# Tuning a minibinder against a pyridoxamine 5'-phosphate oxidase family protein

The target is a pyridoxamine 5'-phosphate oxidase family protein.

Target sequence: MEDHARELLSRPIVGQLGYMGMDGYPKVNPTWFLFTDGEIQVASPPNAFKSRSLRLNPRAVLTVSTLEYPHKIASASGTVSVEVLEEKRRVEFVERVASRYLTPEQTRDYIAGWIKGGSPGDGDLLRLRIERMRFTDTGS

Starting binder: SIREILEDLYEIYLSEVEESKSGAPDLHRFTRSDFETFVRTFARLSGLSVDEARRLFEAYVAYMESQ

Backbone model:
Amino acid sequence: MEDHARELLSRPIVGQLGYMGMDGYPKVNPTWFLFTDGEIQVASPPNAFKSRSLRLNPRAVLTVSTLEYPHKIASASGTVSVEVLEEKRRVEFVERVASRYLTPEQTRDYIAGWIKGGSPGDGDLLRLRIERMRFTDTGS
Amino acid sequence: SIREILEDLYEIYLSEVEESKSGAPDLHRFTRSDFETFVRTFARLSGLSVDEARRLFEAYVAYMESQ
Repeated sequence: MEDHARELLSRPIVGQLGYMGMDGYPKVNPTWFLFTDGEIQVASPPNAFKSRSLRLNPRAVLTVSTLEYPHKIASASGTVSVEVLEEKRRVEFVERVASRYLTPEQTRDYIAGWIKGGSPGDGDLLRLRIERMRFTDTGS
Repeated sequence: SIREILEDLYEIYLSEVEESKSGAPDLHRFTRSDFETFVRTFARLSGLSVDEARRLFEAYVAYMESQ
């Protein structure tokens, strides 16, 4: 049921972002993500391979699964738009996403460590418009 | 052109190598297997064989690093 998939996507589980690489091979990228407003949002480094690949072939899937048996699995498939995430908004977005997975103290340390290496600059925002959801519970 | 494709892919490659050093926000780290991804991408976009693409991409990377 779609409601079960939405519930699982709302949990702080590392996502596996699947897309078709420019080299013609499918790619799977473990990533943090935000599930909001019927879409999945992923921050990407500026001018990244996955950003370029998704501009050429925008179909993608994000999957989460639970570690403990019986496993629950949710997948969201659709098309990705790539937009520029200006530096200030990039930092805000990355902090918001990190806070899903980390404590407030860990989030502060993560952001500080990231920007310590210099200004992060602009980046990319990958917005997966969800066209199909699937849910599996291996215990049913 | 082949040169334009090479230059474009090199810029993406370089950006990812440098971003990987900075603790990029996604969980992917740049690896040696990622180099082969760029070689295969170059081959696919340019029409070269993978072996030809590898030779040219490797030579270009070495040349740019010597600048």

Nothing here is measured in a lab: all structures and effects on binding are computed predictions.

## D8->N

The starting binder is our first reference. In its first helix, D8 forms a salt bridge with the target's R52. For the D8->N mutant, the predicted strength of binding shrinks, so D8 stays. No reliable bound structure emerges, but the likely cost is the lost charge, since asparagine is similar in size yet neutral.

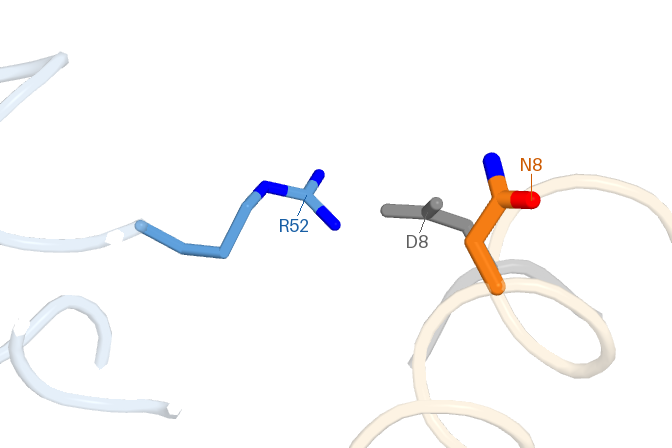
D8->N beside target R52, with the old side chain in gray, the new one in orange and the target in blue. Throughout, dashed lines are the polar contacts of just the one model drawn; the text goes by what most predictions agree on, which may be fewer bonds.

## E19->I + T37->Y

Binder E19, in helix 1, rests on target P45 and pairs with R90. Binder T37, in helix 2, touches target D23 and F49 and hydrogen-bonds to K27. Together, these replacements likely disfavor complex formation severely, and both are dropped. The mutant's placement is uncertain. A lost salt bridge, crowding by tyrosine or both could be responsible.

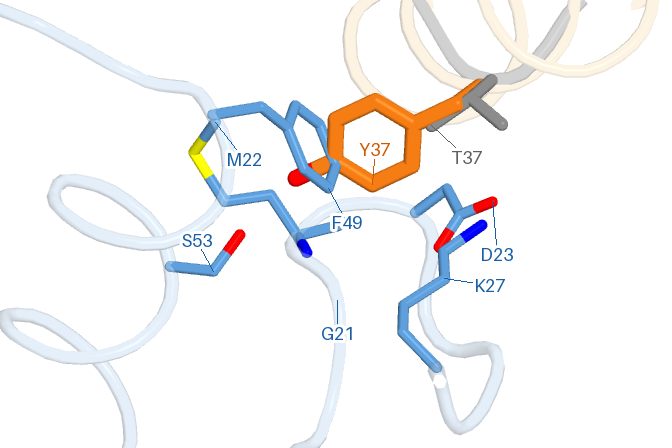
T37->Y laid onto the earlier pose, with target M22, D23, K27 and F49.

## I12->A + T41->A

Binder I12, in helix 1, leans on target R52, while T41, in helix 2, meets target M22, D23 and F49. I12->A + T41->A makes predicted binding stronger, and this mutant becomes the reference.

A12 now touches target A48, and A41 keeps M22 and D23. Nearby, binder L9 reaches target M22, and binder E11 takes over the R52 salt bridge from D8, although T37 loses its bond to target K27. Smaller side chains may let the helices settle better, but neither replacement can be credited alone.

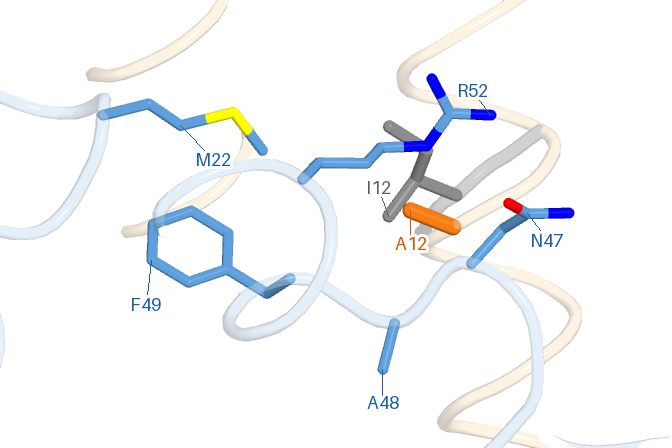
I12->A among target M22, N47, A48, F49 and R52.

## A12->T + E16->M

In helix 1, A12 touches target A48, and E16 hydrogen-bonds to the backbone of target F49. The complex bearing A12->T + E16->M is likely looser than the reference, which stands.

T12 hydrogen-bonds to target R52 and the N47 backbone, and both new side chains lie against A48 and F49. Methionine, however, gives up the F49 backbone bond. That loss, or extra bulk at position 12, may outweigh the added contacts.

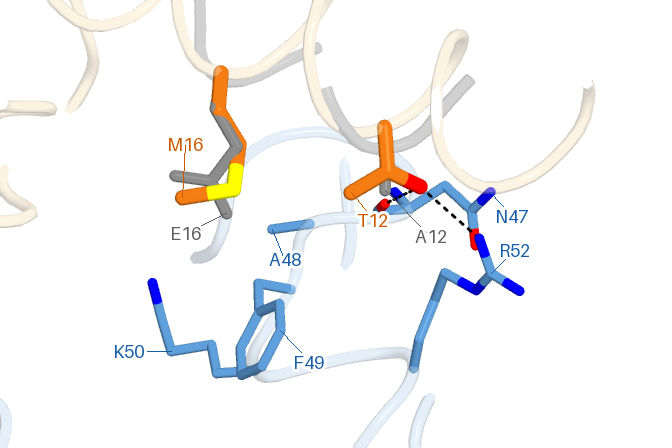
A12->T + E16->M with target N47, A48, F49, K50 and R52.

## A41->L

Binder A41 sits against target M22 and D23. With leucine here, modelled binding strength falls, so alanine stays. L41 retains only M22, while binder L9 loses that methionine and binder R40 leaves target Y25. The larger side chain probably nudges its neighbors away from the surface.

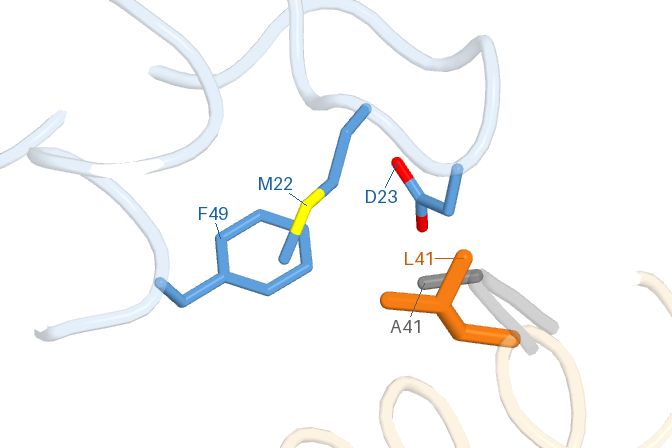
A41->L facing target M22, D23 and F49.

## D8->N again

In the current reference, D8 lies against target R52 and hydrogen-bonds to it through the binder's backbone. This time, D8->N likely leaves complex formation about the same, and the reference is unchanged. N8 preserves both interactions. With binder E11 supplying the salt bridge, the aspartate's charge seems dispensable: a replacement's effect depends on its surroundings.

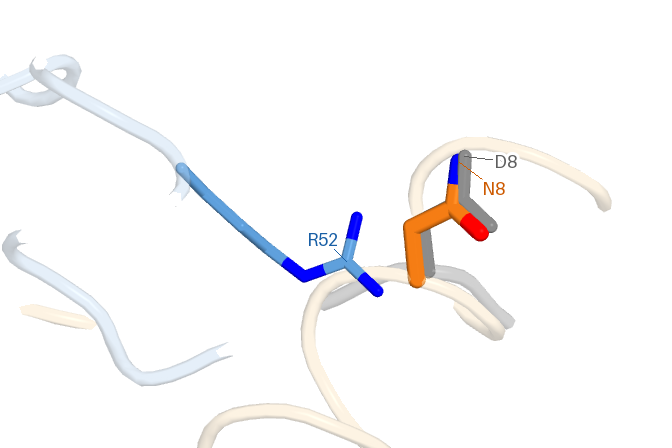
D8->N next to target R52.

## E16->Q + E19->Y

Binder E16 bonds to the target's F49 backbone, and E19 engages target P45 and R90. E16->Q + E19->Y makes predicted binding much weaker and is discarded.

Q16 keeps its hydrogen bond and Y19 still touches P45, but the R90 salt bridge disappears. In the binder's loop, P25 leaves target V94 and W114, and D26 parts from target K50. Removing negative charge is a plausible cause, though the two replacements cannot be separated.

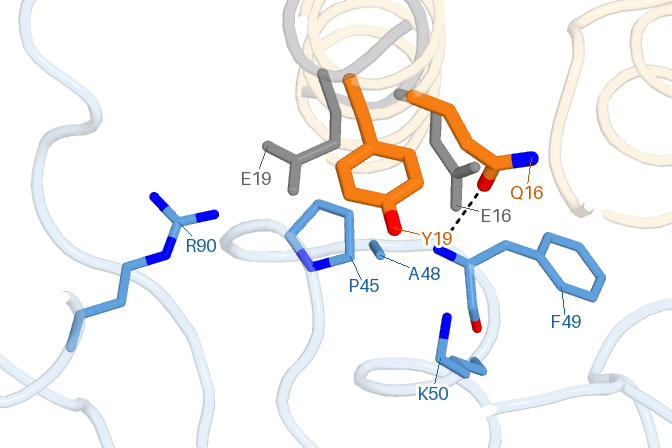
E16->Q + E19->Y with target P45, A48, F49, K50 and R90.

## L9->D

Binder L9, in helix 1, nestles against target M22. The complex with L9->D is likely far looser than the reference, so leucine remains. The modelled arrangement is too uncertain to read, but aspartate would presumably pay to shed water beside a greasy methionine and get little in return.

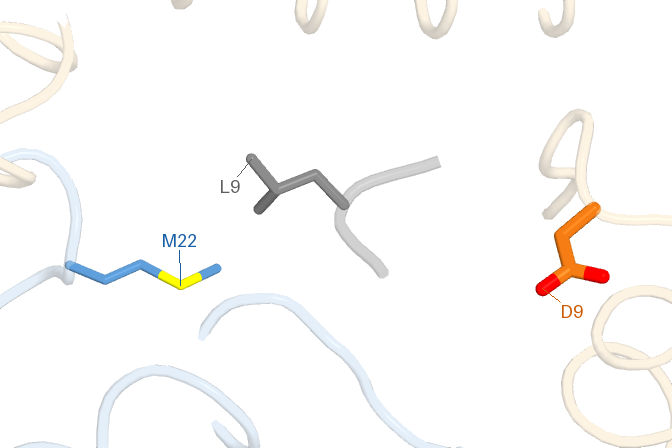
L9->D superimposed on the earlier pose, beside target M22.

## E19->Q + A41->L

Binder E19 contacts target P45 and R90, and A41 contacts target M22 and D23. For this double mutant, expected binding strength drops, and neither replacement is kept.

Q19 holds P45 without the R90 salt bridge, and L41 touches only M22. Binder L9 again loses target M22, and binder E11 loses its pairing with R52. Because A41->L is unfavorable alone, this says little about glutamine's own effect.

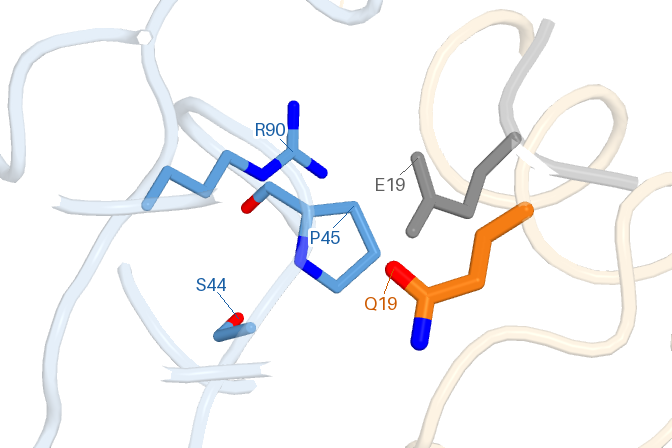
E19->Q near target S44, P45 and R90.

## A12->E

The methyl group of binder A12 rests on target A48. A12->E likely disfavors complex formation strongly, and alanine is retained. There is no trustworthy pose to inspect, but a long, charged side chain probably fits poorly here. That agrees with alanine doing better than the isoleucine and threonine designs, although those also differ elsewhere.

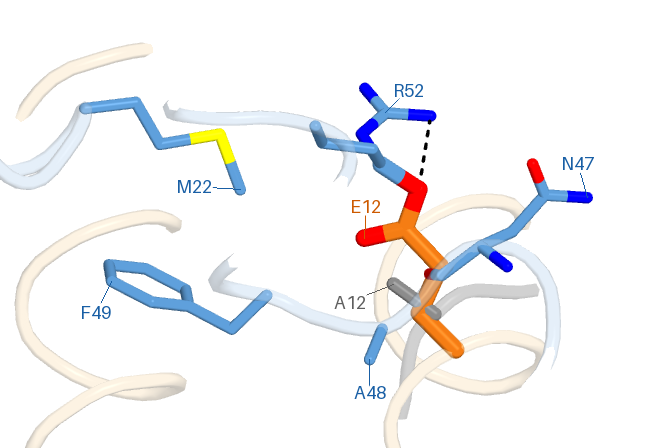
A12->E with target M22, N47, A48, F49 and R52.

## F38->R

Binder F38, in helix 2, meets another aromatic ring, target F49. F38->R makes computed binding far weaker, so the reference holds. The mutant cannot be positioned with confidence. Arginine likely sacrifices the hydrophobic pairing while bringing a charge into a nonpolar patch.

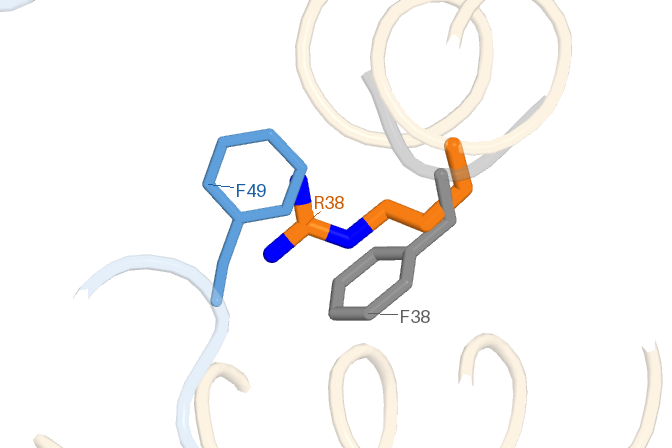
F38->R opposite target F49.

## G23->A

G23, in the binder's loop, only grazes target Y110 and W114. The complex with G23->A is likely about as tight as the reference, and glycine stays.

A23 just brushes target G113. Binder P25 loses target V94 and W114, and D26 loses target K50, while D8 regains its salt bridge with target R52. These shifts may cancel, or those loop contacts may matter little.

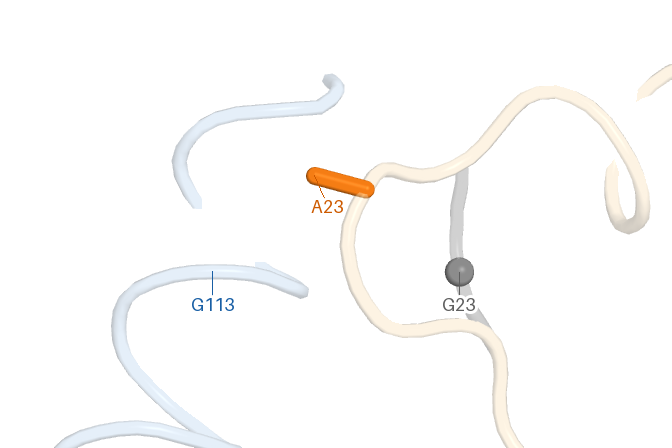
G23->A near target G113.

## E16->D

Binder E16 accepts a hydrogen bond from the target's F49 backbone. For the E16->D mutant, predicted binding strength grows, making it the new reference.

D16 keeps that bond and also touches target A48. In the loop, the G23 backbone bonds to target Y110 and the L27 backbone to that of target P30, while P25 leaves target Y110 and W114. Aspartate offers the same charge on a shorter arm, which may seat the binder more snugly.

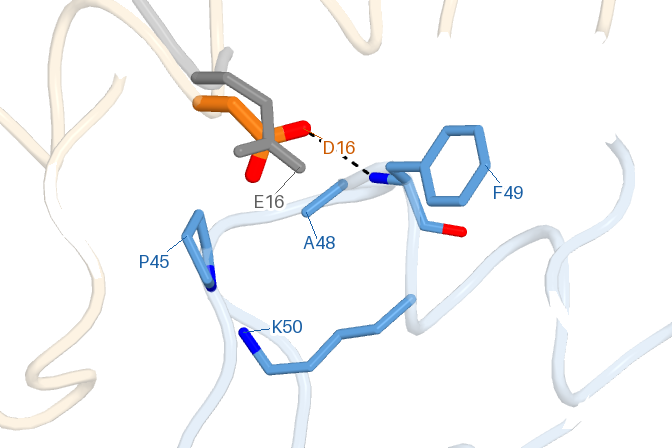
E16->D with target P45, A48, F49 and K50.

## A24->R

A24, in the binder's loop, touches target W114 and bonds to Y110 through its own backbone. A24->R likely disfavors complex formation and is set aside.

R24 still meets W114 but puts positive charge near target R90. Binder G23, D26 and L27 lose their hydrogen bonds to target Y110, N29 and P30, respectively. Repulsion and bulk may both unsettle the loop.

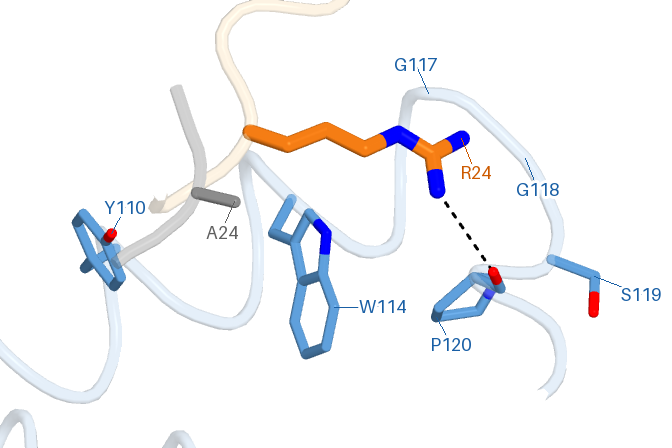
A24->R with target Y110, W114 and G117 through P120.

## D26->K

Binder loop residue D26 hydrogen-bonds to target N29 and forms a salt bridge with K50. D26->K makes modelled binding weaker, so aspartate stays.

K26 finds no lasting partner, and the backbones of binder G23 and A24 release target Y110. Since G23->A loses the K50 pairing without evident cost, the trouble may lie in facing K50 with a like charge, or in the missing hydrogen bonds.

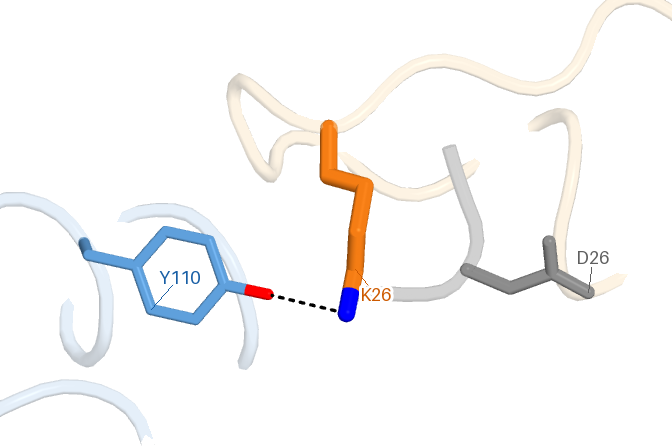
D26->K with target Y110, the old binder laid onto the new pose.

## L27->M

Binder loop residue L27 tucks against target V14, P30, T31 and W32, with a backbone-to-backbone hydrogen bond to P30. The complex bearing L27->M is likely looser, and the reference keeps leucine.

M27 touches the same residues, but the P30 bond goes, as does the bond from binder G23 to target Y110. Leucine's branched shape may position the loop better than flexible methionine does.

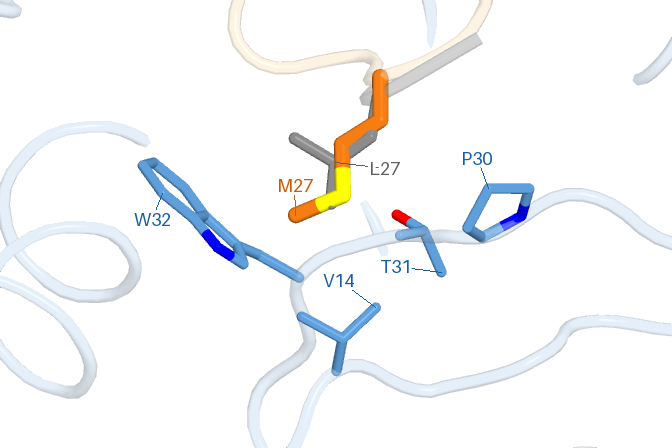
L27->M against target V14, P30, T31 and W32.

## D8->E

Binder D8 touches target R52 and offers it a backbone hydrogen bond, without a salt bridge. With D8->E, computed binding strength rises, and the mutant becomes the reference. E8 keeps both interactions and adds the salt bridge. Its extra methylene probably gives the reach that aspartate lacks in this setting.

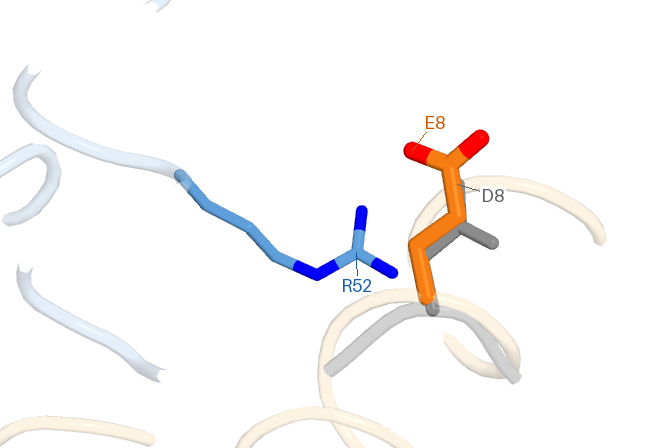
D8->E alongside target R52.

## A24->G

Binder A24 rests on target W114 while its backbone bonds to Y110. A24->G likely favors complex formation and is carried forward. Binder G24 keeps the Y110 bond and gives up W114, so the contacts do not explain the gain. Glycine's backbone freedom might relieve strain in the loop.

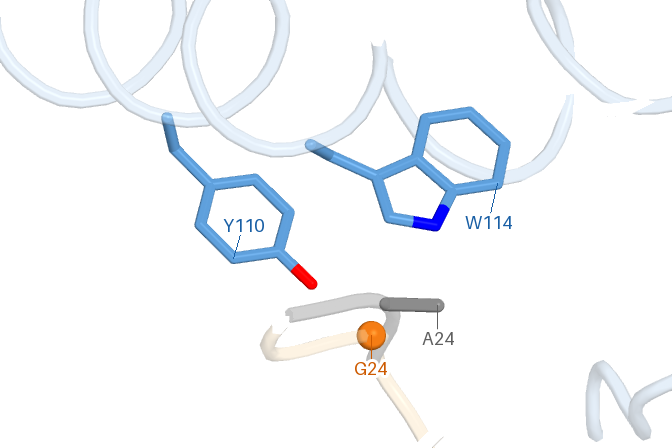
A24->G beside target Y110 and W114.

## The resulting binder

The best design carries D8->E + I12->A + E16->D + A24->G + T41->A. It is predicted to bind far better than the starting binder, with a confidently modelled interface.

Final sequence: SIREILEELYEAYLSDVEESKSGGPDLHRFTRSDFETFVRAFARLSGLSVDEARRLFEAYVAYMESQ

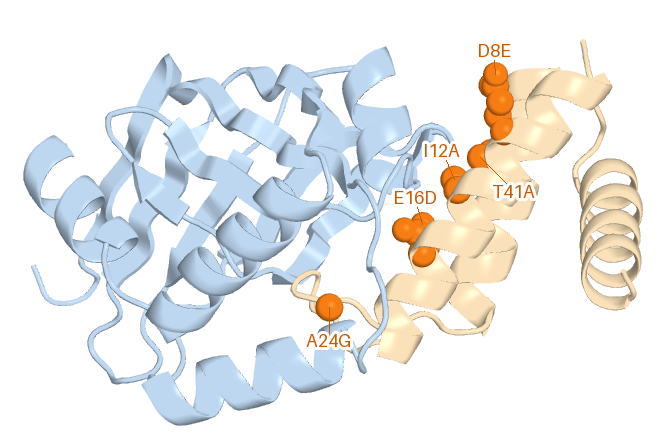
The whole final complex, with the target in pale blue, the binder in pale orange and side chains that differ from the start as orange spheres.

## What this target wants from a binder

Along helix 1, the predictions favor acidic side chains of suitable length: glutamate at 8, joining E11 at target R52, and the shorter aspartate at 16 for the target's F49 backbone. E19, paired with target R90, also looks worth keeping, though it is only ever replaced alongside another residue.

Around target M22, A48 and F49, they favor hydrophobic contacts with little spare bulk. Binder L9 meets M22 and F38 meets F49, while alanines suit positions 12 and 41.

In the loop, they favor glycine at 24 near target Y110, aspartate at 26 for target N29 and K50, and leucine at 27 for the target patch of V14, P30, T31 and W32. Position 23 tolerates glycine or alanine.

The predictions argue against charges at binder positions 9, 12 and 38, a bulky residue at 41, and positive side chains at 24 or 26. They also warn against simply adding contacts: on this surface, a smaller side chain is often the better fit.